Researcher: The target is a RusA family crossover junction endodeoxyribonuclease from Nocardiaceae, possibly just one domain. The site is a mostly helical surface with adjoining loops, and the binder is a nanobody.

Target sequence: MTRSGTTYTLDIPHERPPMTANDQRRATWPQVRVAKSRTASDVAWMARQAKLQPIPGPVRVTVTWWAPNARRRDPDCLGPWCKAALDALVSCGVLVDDSSRFVLSVTQEIRLDRENPRITITLEPEEGDHA

Starting nanobody: QVQLQESGGGLVQAGGSLRLSCAASEHSSSEPIAGWFRQAPGKEREFVAAIRWDDGGTYYADSVKGRFTISRDNAKRTQYLQMSSLKPEDTAVYYCAALYLLTSGGIKRYNFYWGQGTQVTVSS

In silico complex, binder last:
């Protein structure tokens, strides 16, 4: 059956996350701050570039790293990236907030794309058809 | 509040070159990304080019890759768009844009600021 609401996808030109969860455990506070800032500002810019409108209701979020090779990676390596990205979507006005009322789930995926490695954010609104 | 001032627009023949400049009215350590958009008559505003201040990384729309170059002068807080091999379809109003991270009352926001626009006209 047809879903209500439009699914939105942002392409972020990060061939790899600036900082994985393992990187963060070993990093200094300034390094963590720089990595989070890079992710947040790129997400905010790409949201504006894509003309992404404010989403007033709750969403399901999928973050996919299209990795450049098949190297083994920890399943939680995108944690810091996801947190910075959600904070940025709130700070730029796309999401109301990142609480469980408005972000129903965050799915992290790693897939392979040797020719166009990147990280994508997919937002699926959960509002009903009558809204 | 940041104000952006464009300059360098004008009339040029196809195949020609033009350089646009954009200066910010104040220095801010919170301007991570700046760039250019354009709007042709009857069309929606579209992305052209962007540059990150921290590492100088650049992004370009496919339609301008290889012909346009964005650059910056960190000391002057000025960005430049060098346009070469201009085509009639590059005719548009070009807008300088900048992303700023602002904090007010403890709340962080990413705000876009836009210039007033400069006309670029490419005659065949």
């Amino acid at each position: 059956m047809t879903r209500s609401g439009t699914t939105y996808t942002l392409d972020i030109p990060h061939e790899r996350p600036p900082m994985t969860a393992n990187d963060q455990r070993r990093a200094t506070w300034p390094q963590v701050r720089v990595a989070k800032s890079r992710t947040a500002s790129d997400v905010a810019w790409m949201a504006r570039q894509a003309k992404l409108q404010p989403i007033p209701g709750p969403v399901r979020v999928t973050v996919t790293w299209w990795a450049p090779n098949a190297r083994r990676r920890d399943p939680d390596c995108l944690g810091p990236w996801c947190k910075a990205a959600l904070d940025a979507l709130v700070s730029c006005g796309v999401l109301v907030d990142d609480s469980s009322r408005f972000v129903l789930s965050v799915t992290q995926e790693i897939r392979l794309d040797r020719e166009n490695p990147r990280i994508t954010i997919t937002l699926e609104p959960e509002e009903g058809d009558h809204a | 509040q940041v104000q952006l001032q464009e300059s360098g627009g004008g009339l040029v023949q196809a195949g020609g070159s033009l350089r646009l400049s954009c200066a910010a009215s104040e220095h801010s350590s919170s301007e991570p990304i700046a760039g250019w958009f354009r709007q042709a008559p009857g069309k929606e505003r579209e992305f052209v080019a962007a540059i990150r201040w921290d590492d100088g990384g650049t992004y370009y729309a496919d339609s301008v890759k290889g012909r346009f170059t964005i650059s910056r002068d960190n000391a002057k807080r000025t960005q430049y768009l060098q346009m070469s091999s201009l085509k009639p379809e590059d005719t548009a109003v070009y807008y300088c844009a900048a992303l700023y991270l602002l904090t007010s009352g403890g709340i962080k926001r990413y705000n876009f600021y836009w210039g007033q626009g400069t006309q670029v006209t490419v005659s065949s």

How do they meet?

Modeller: Every structure and outcome here is computed, not measured. Numbering runs sequentially along each chain. Nanobody Ile33, Ala50, Leu99 and Phe112 surround target Trp45, the CDR2 loop faces target Arg38 and Asp42, and CDR3 reaches target Ser91.

Researcher: True or false: relative to the start, D54G+Y110D would favor binding.

Modeller: False; predicted binding falls sharply, with no reliable placement. Asp54 in CDR2 forms a salt bridge with target Arg38, while Tyr110 in CDR3 covers target Ala40, Ser41, Ala44, Ser91 and Cys92. Glycine cannot form that bridge, and aspartate probably suits this uncharged patch poorly.

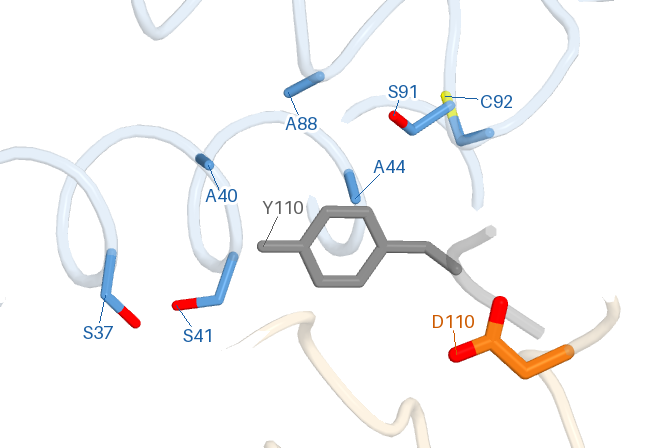
Y110D overlaid on the earlier pose near target Ala44 and Ser91, with the old side chain gray, the new orange and target residues blue. Dashes in these pictures mark polar contacts in a single prediction; the text goes by what most predictions agree on, which may be fewer bonds.

Researcher: Does I33L+Y110R leave binding unchanged?

Modeller: No, predicted binding drops steeply, and the pose is uncertain. Ile33 in CDR1 rests against target Ser41 and Trp45. Leucine branches differently, and arginine replaces a flat ring with a flexible, charged chain; either could spoil the fit.

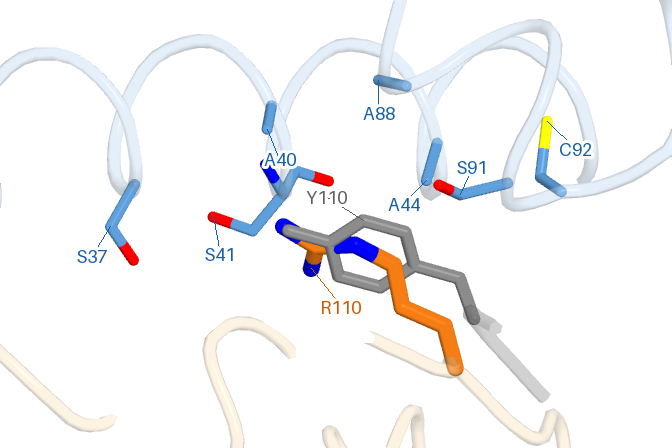
Y110R overlaid on the earlier pose near target Ala40, Ala44 and Ser91.

Researcher: Consider A50L+D54W. Does it raise, lower or preserve binding?

Modeller: It lowers predicted binding greatly, leaving no dependable pose. Ala50 in CDR2 lies against target Trp45, where leucine may not fit, and tryptophan cannot replace Asp54's charge pairing with target Arg38.

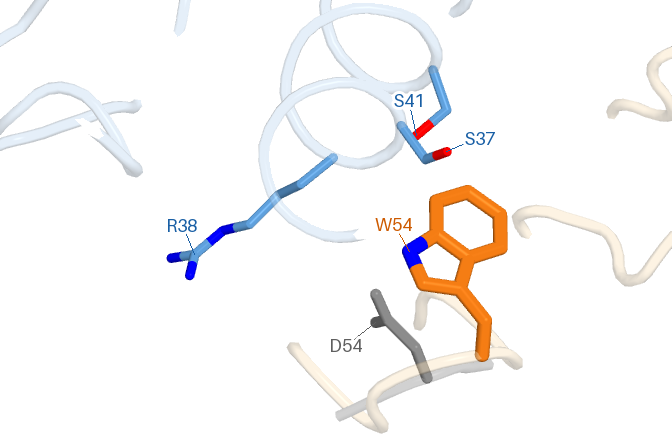
D54W beside target Ser37, Arg38 and Ser41.

Researcher: What happens with L102E+T103I+S104D+I107R?

Modeller: Predicted binding goes up, and this variant becomes the current lead. None of these CDR3 positions keeps contact with the target before or after, so contacts don't explain the gain.

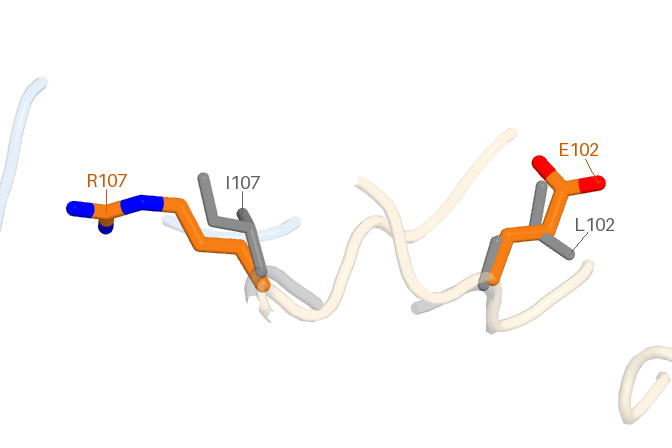
I107R and L102E, with no target residue close enough to draw.

Researcher: In which direction does G57I+K108E push binding?

Modeller: Upward in the predictions, so both edits join the current lead. Position 57 in CDR2 stays off the target, and position 108 in CDR3 only grazes target Ser91 either way. However, nanobody Asp55 now nestles against target Arg38, and Tyr59 against target Asp42, suggesting that CDR2 seats more closely.

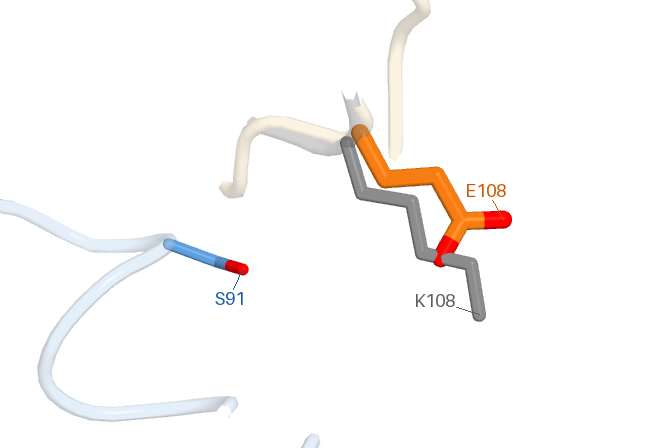
K108E beside target Ser91.

Researcher: True or false: P32S+W53I would favor binding over the current lead.

Modeller: True, as modelled, and both edits are kept. Pro32 in CDR1 leans on target Ser41, which serine merely brushes, while position 53 in CDR2 makes no lasting contact with either side chain. The contacts leave this improvement unexplained.

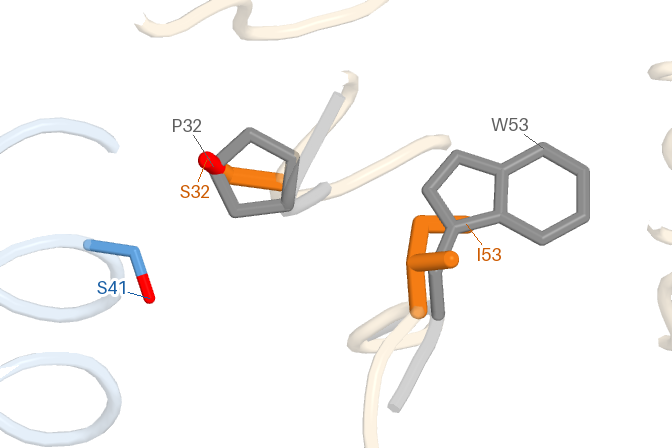
P32S and W53I, with target Ser41.

Researcher: Does R52Y+R109Y leave binding unchanged?

Modeller: No, predicted binding is much weaker. Arg52 in CDR2 forms a salt bridge with target Asp42, despite lying near the positive target Arg38. Tyrosine instead hydrogen-bonds to target His14 and Asp42, while nanobody Asp54 and Asp55 fit less closely against target Arg38. Position 109 in CDR3 skims target Ser91 either way. The new hydrogen bonds may be a poor trade for the charge pair.

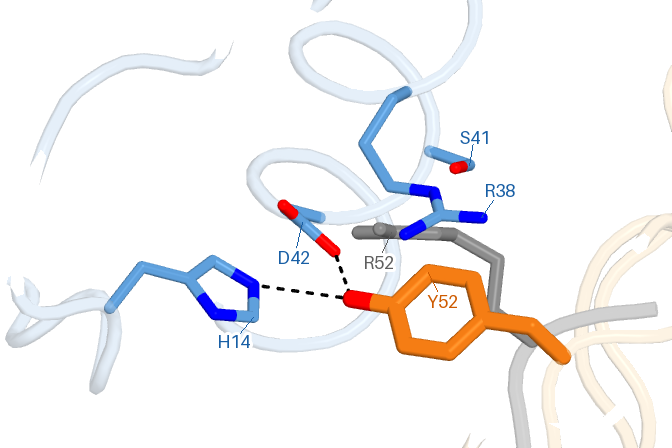
R52Y among target His14, Arg38 and Asp42.

Researcher: Consider G35D+A98I. Does it raise, lower or preserve binding?

Modeller: It lowers computed binding drastically, and no trustworthy pose emerges. Gly35 in CDR1 and Ala98 in CDR3 both lightly touch target Trp45. Their small size probably leaves room for its ring.

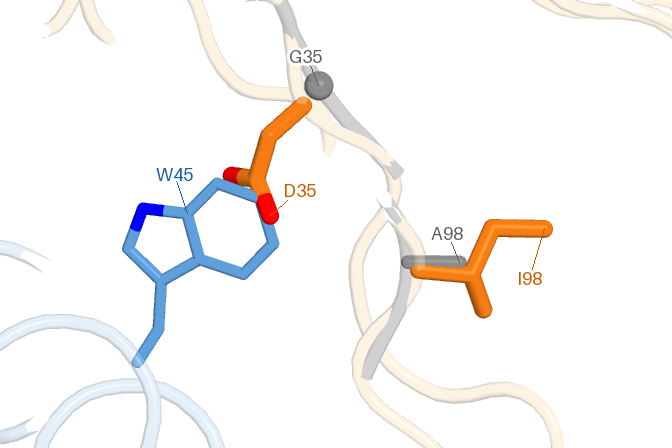
G35D and A98I overlaid on the earlier pose beside target Trp45.

Researcher: What happens with I33L+D54K?

Modeller: Binding is expected to fall a long way, with the placement unresolved. Lysine puts a positive charge where Asp54 pairs with target Arg38, inviting repulsion, and leucine again changes the shape facing target Trp45. Their effects cannot be separated.

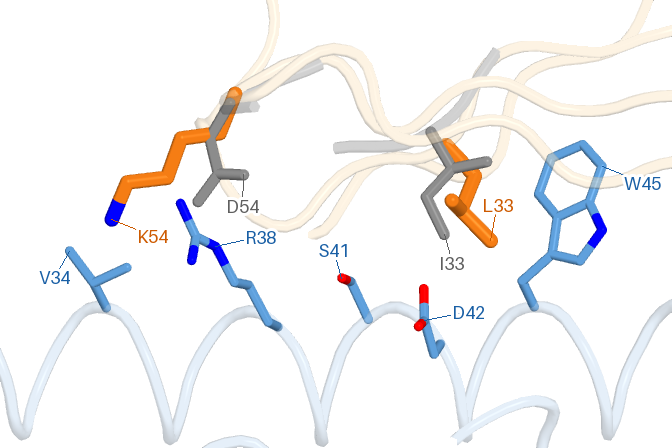
I33L and D54K overlaid on the earlier pose near target Arg38, Ser41 and Trp45.

Researcher: In which direction does E31I+S32P+I57G+E108R push binding?

Modeller: Far downward, by prediction. Pro32 regains its contact with target Ser41, Arg108 makes a backbone hydrogen bond to target Ser91, and positions 31 and 57 remain out of contact. Yet nanobody Arg52 and Asp54 sit less snugly against target Asp42 and Arg38, respectively, which may outweigh those additions.

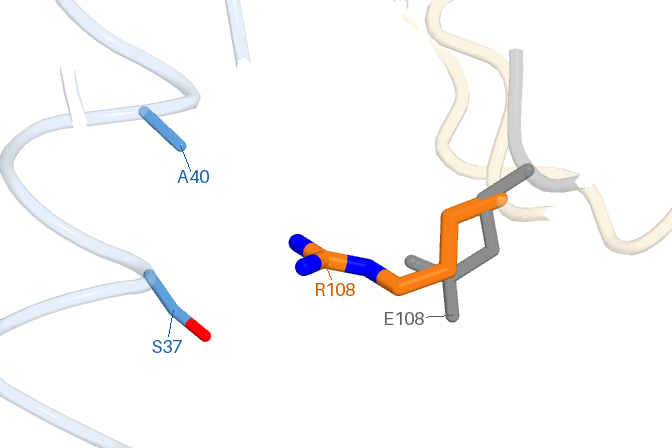
E108R with target Ser37 and Ala40.

Researcher: True or false: S30I+R109P would favor binding.

Modeller: False; modelled binding is far poorer. Position 30 in CDR1 stays clear of the target, and position 109 still just grazes target Ser91. But neighboring Tyr110 loses its backbone hydrogen bond to that serine and its close contact with target Ser91 and Cys92. Proline restricts the backbone and may pull the loop out of register.

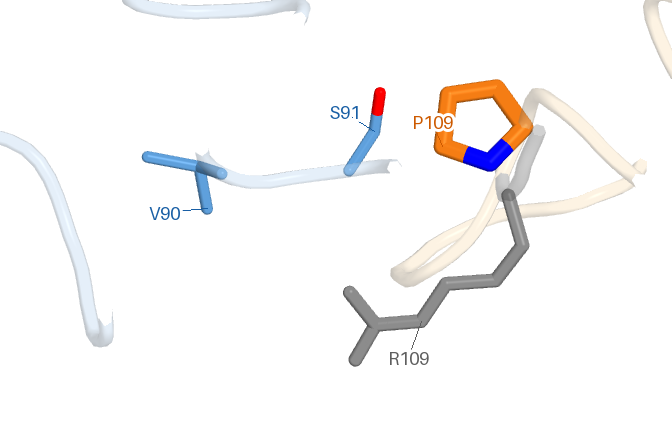
R109P near target Val90 and Ser91.

Researcher: Does I53L+I57G+D104S+E108R leave binding unchanged?

Modeller: No, it goes down heavily in the predictions. Positions 53, 57 and 104 have no stable target contact before or after. Arg108 again hydrogen-bonds to target Ser91 through the backbone, and nanobody Arg52 and Asp54 loosen as before. That repetition points toward the shared I57G and E108R, without distinguishing them.

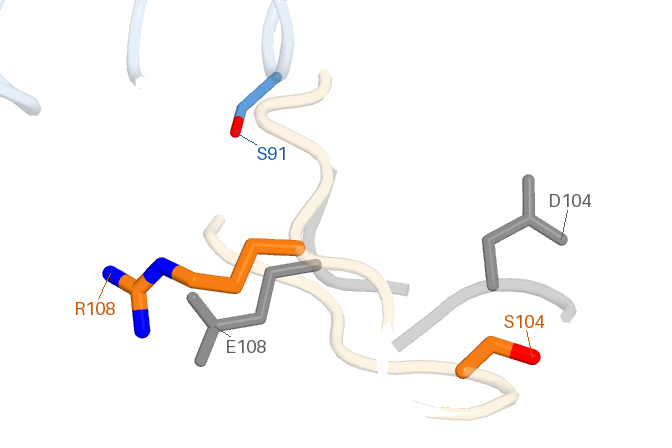
E108R and D104S, with target Ser91.

Researcher: Consider A50G+A98S+Y110L+F112Y. Does it raise, lower or preserve binding?

Modeller: It lowers predicted binding substantially. Gly50 scarcely reaches target Trp45, and Ser98 loses touch with it. Tyr112 keeps phenylalanine's contact with target Arg48 and hydrogen-bonds to the backbone of target Ala44, but also leaves Trp45. Leu110 reaches target Ala88 while giving up Ala40, Ser41, Cys92 and the backbone bond to Ser91. Nanobody Tyr59 now meets target Trp45, but both nonpolar patches seem less well covered.

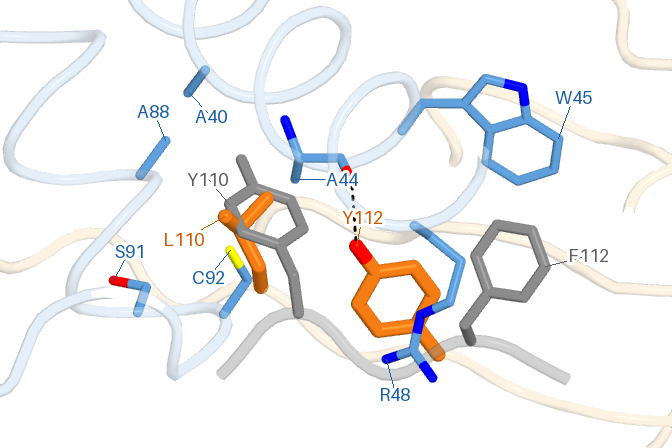
Y110L and F112Y near target Ala44, Trp45, Arg48 and Ser91.

Researcher: What happens with I33N+Y110D?

Modeller: Predicted binding plunges, with no convincing pose. Isoleucine's contact with target Trp45 and tyrosine's with target Ala40 and Ala44 are handed to small polar groups, which are probably costly to bury there.

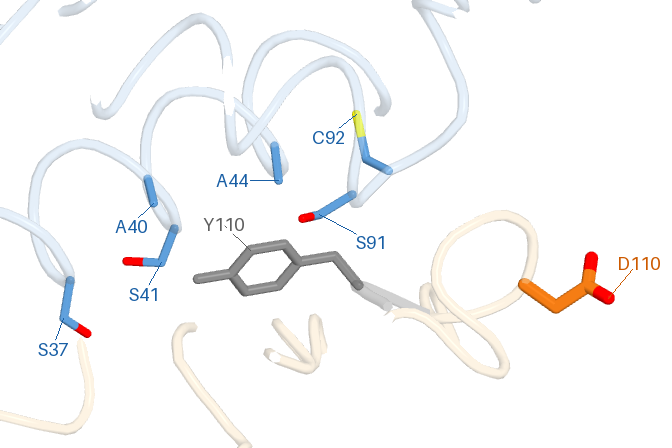
Y110D overlaid on the earlier pose near target Ala40, Ala44 and Cys92.

Researcher: In which direction does R52E+F112Y push binding?

Modeller: Steeply downward, as computed, and the placement is unreliable. Glutamate might suit target Arg38, but would likely repel target Asp42, Arg52's partner. Tyr112 also adds a hydroxyl beside target Trp45 and Arg48, so the blame may be shared.

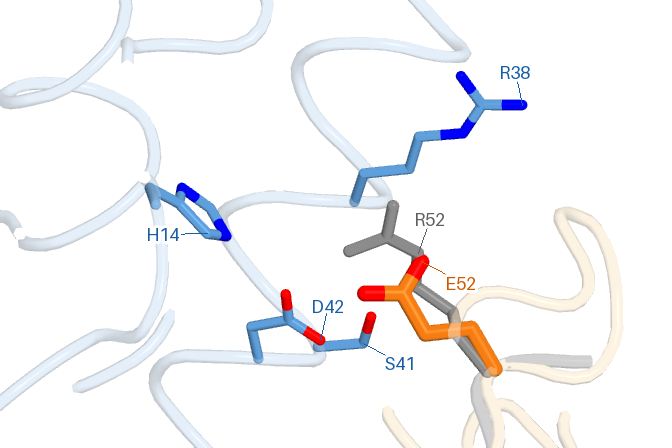
R52E overlaid on the earlier pose near target Arg38 and Asp42.

Researcher: True or false: G35R+A97K would favor binding.

Modeller: False; predicted binding is far weaker, without a settled pose. Gly35 and CDR3's Ala97 sit at the edge of target Trp45, where long, charged side chains probably cause crowding.

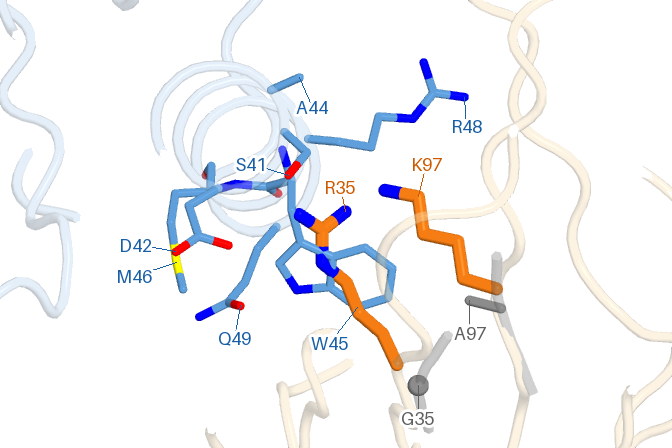
G35R and A97K overlaid on the earlier pose near target Trp45, Arg48 and Gln49.

Researcher: Does I33L+R52T leave binding unchanged?

Modeller: No, expected binding declines severely, and the pose is again doubtful. Threonine is short and uncharged, so it cannot reproduce Arg52's bridge to target Asp42. Leucine may also fit target Trp45 less well, though I33L never appears alone.

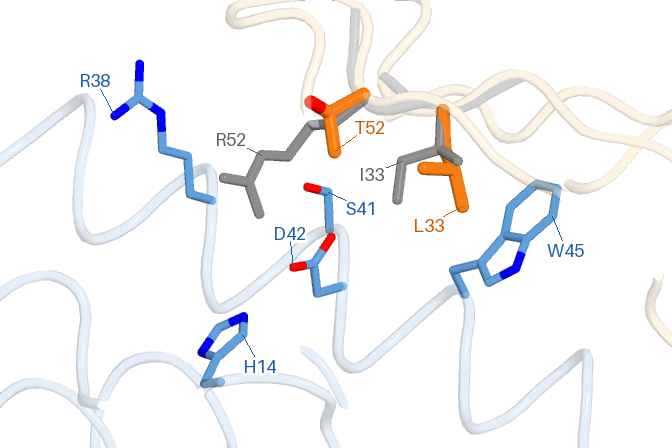
R52T and I33L overlaid on the earlier pose near target Arg38, Asp42 and Trp45.

Researcher: Which design comes out best?

Modeller: The one carrying P32S+W53I+G57I+L102E+T103I+S104D+I107R+K108E. Its modelled interface is confident, and its predicted binding is far better than the start's.

Final nanobody: QVQLQESGGGLVQAGGSLRLSCAASEHSSSESIAGWFRQAPGKEREFVAAIRIDDGITYYADSVKGRFTISRDNAKRTQYLQMSSLKPEDTAVYYCAALYLEIDGGRERYNFYWGQGTQVTVSS

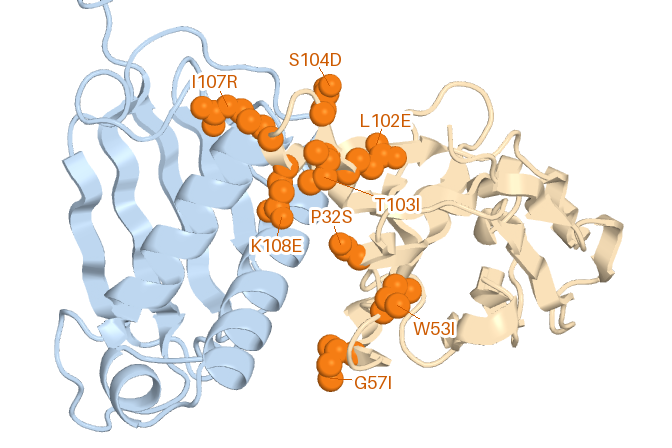
The whole final complex, with the target pale blue, the binder pale orange and side chains that differ from the start as orange spheres.

Researcher: What does this target want from a binder?

Modeller: The predictions favor a nonpolar cradle for target Trp45, made from nanobody Ile33, Phe37, Phe47, Ala50, Leu99 and Phe112, with small residues at 35, 97 and 98. They favor Tyr110 spread over the target's Ala44 patch, its backbone bonded to target Ser91. They also favor matched polar partners: nanobody Asp54 and Asp55 for target Arg38, Arg52 and Tyr59 for target Asp42, and framework Glu44 for target Lys51.

Because the edits come in groups, individual preferences remain inferences. The predicted gains come from peripheral loop positions, including Ile57 and Glu108, with the core left intact. The predictions argue against bulk or charge around target Trp45, breaking the CDR2 salt bridges, replacing Ile33 or Tyr110, and putting proline at 109.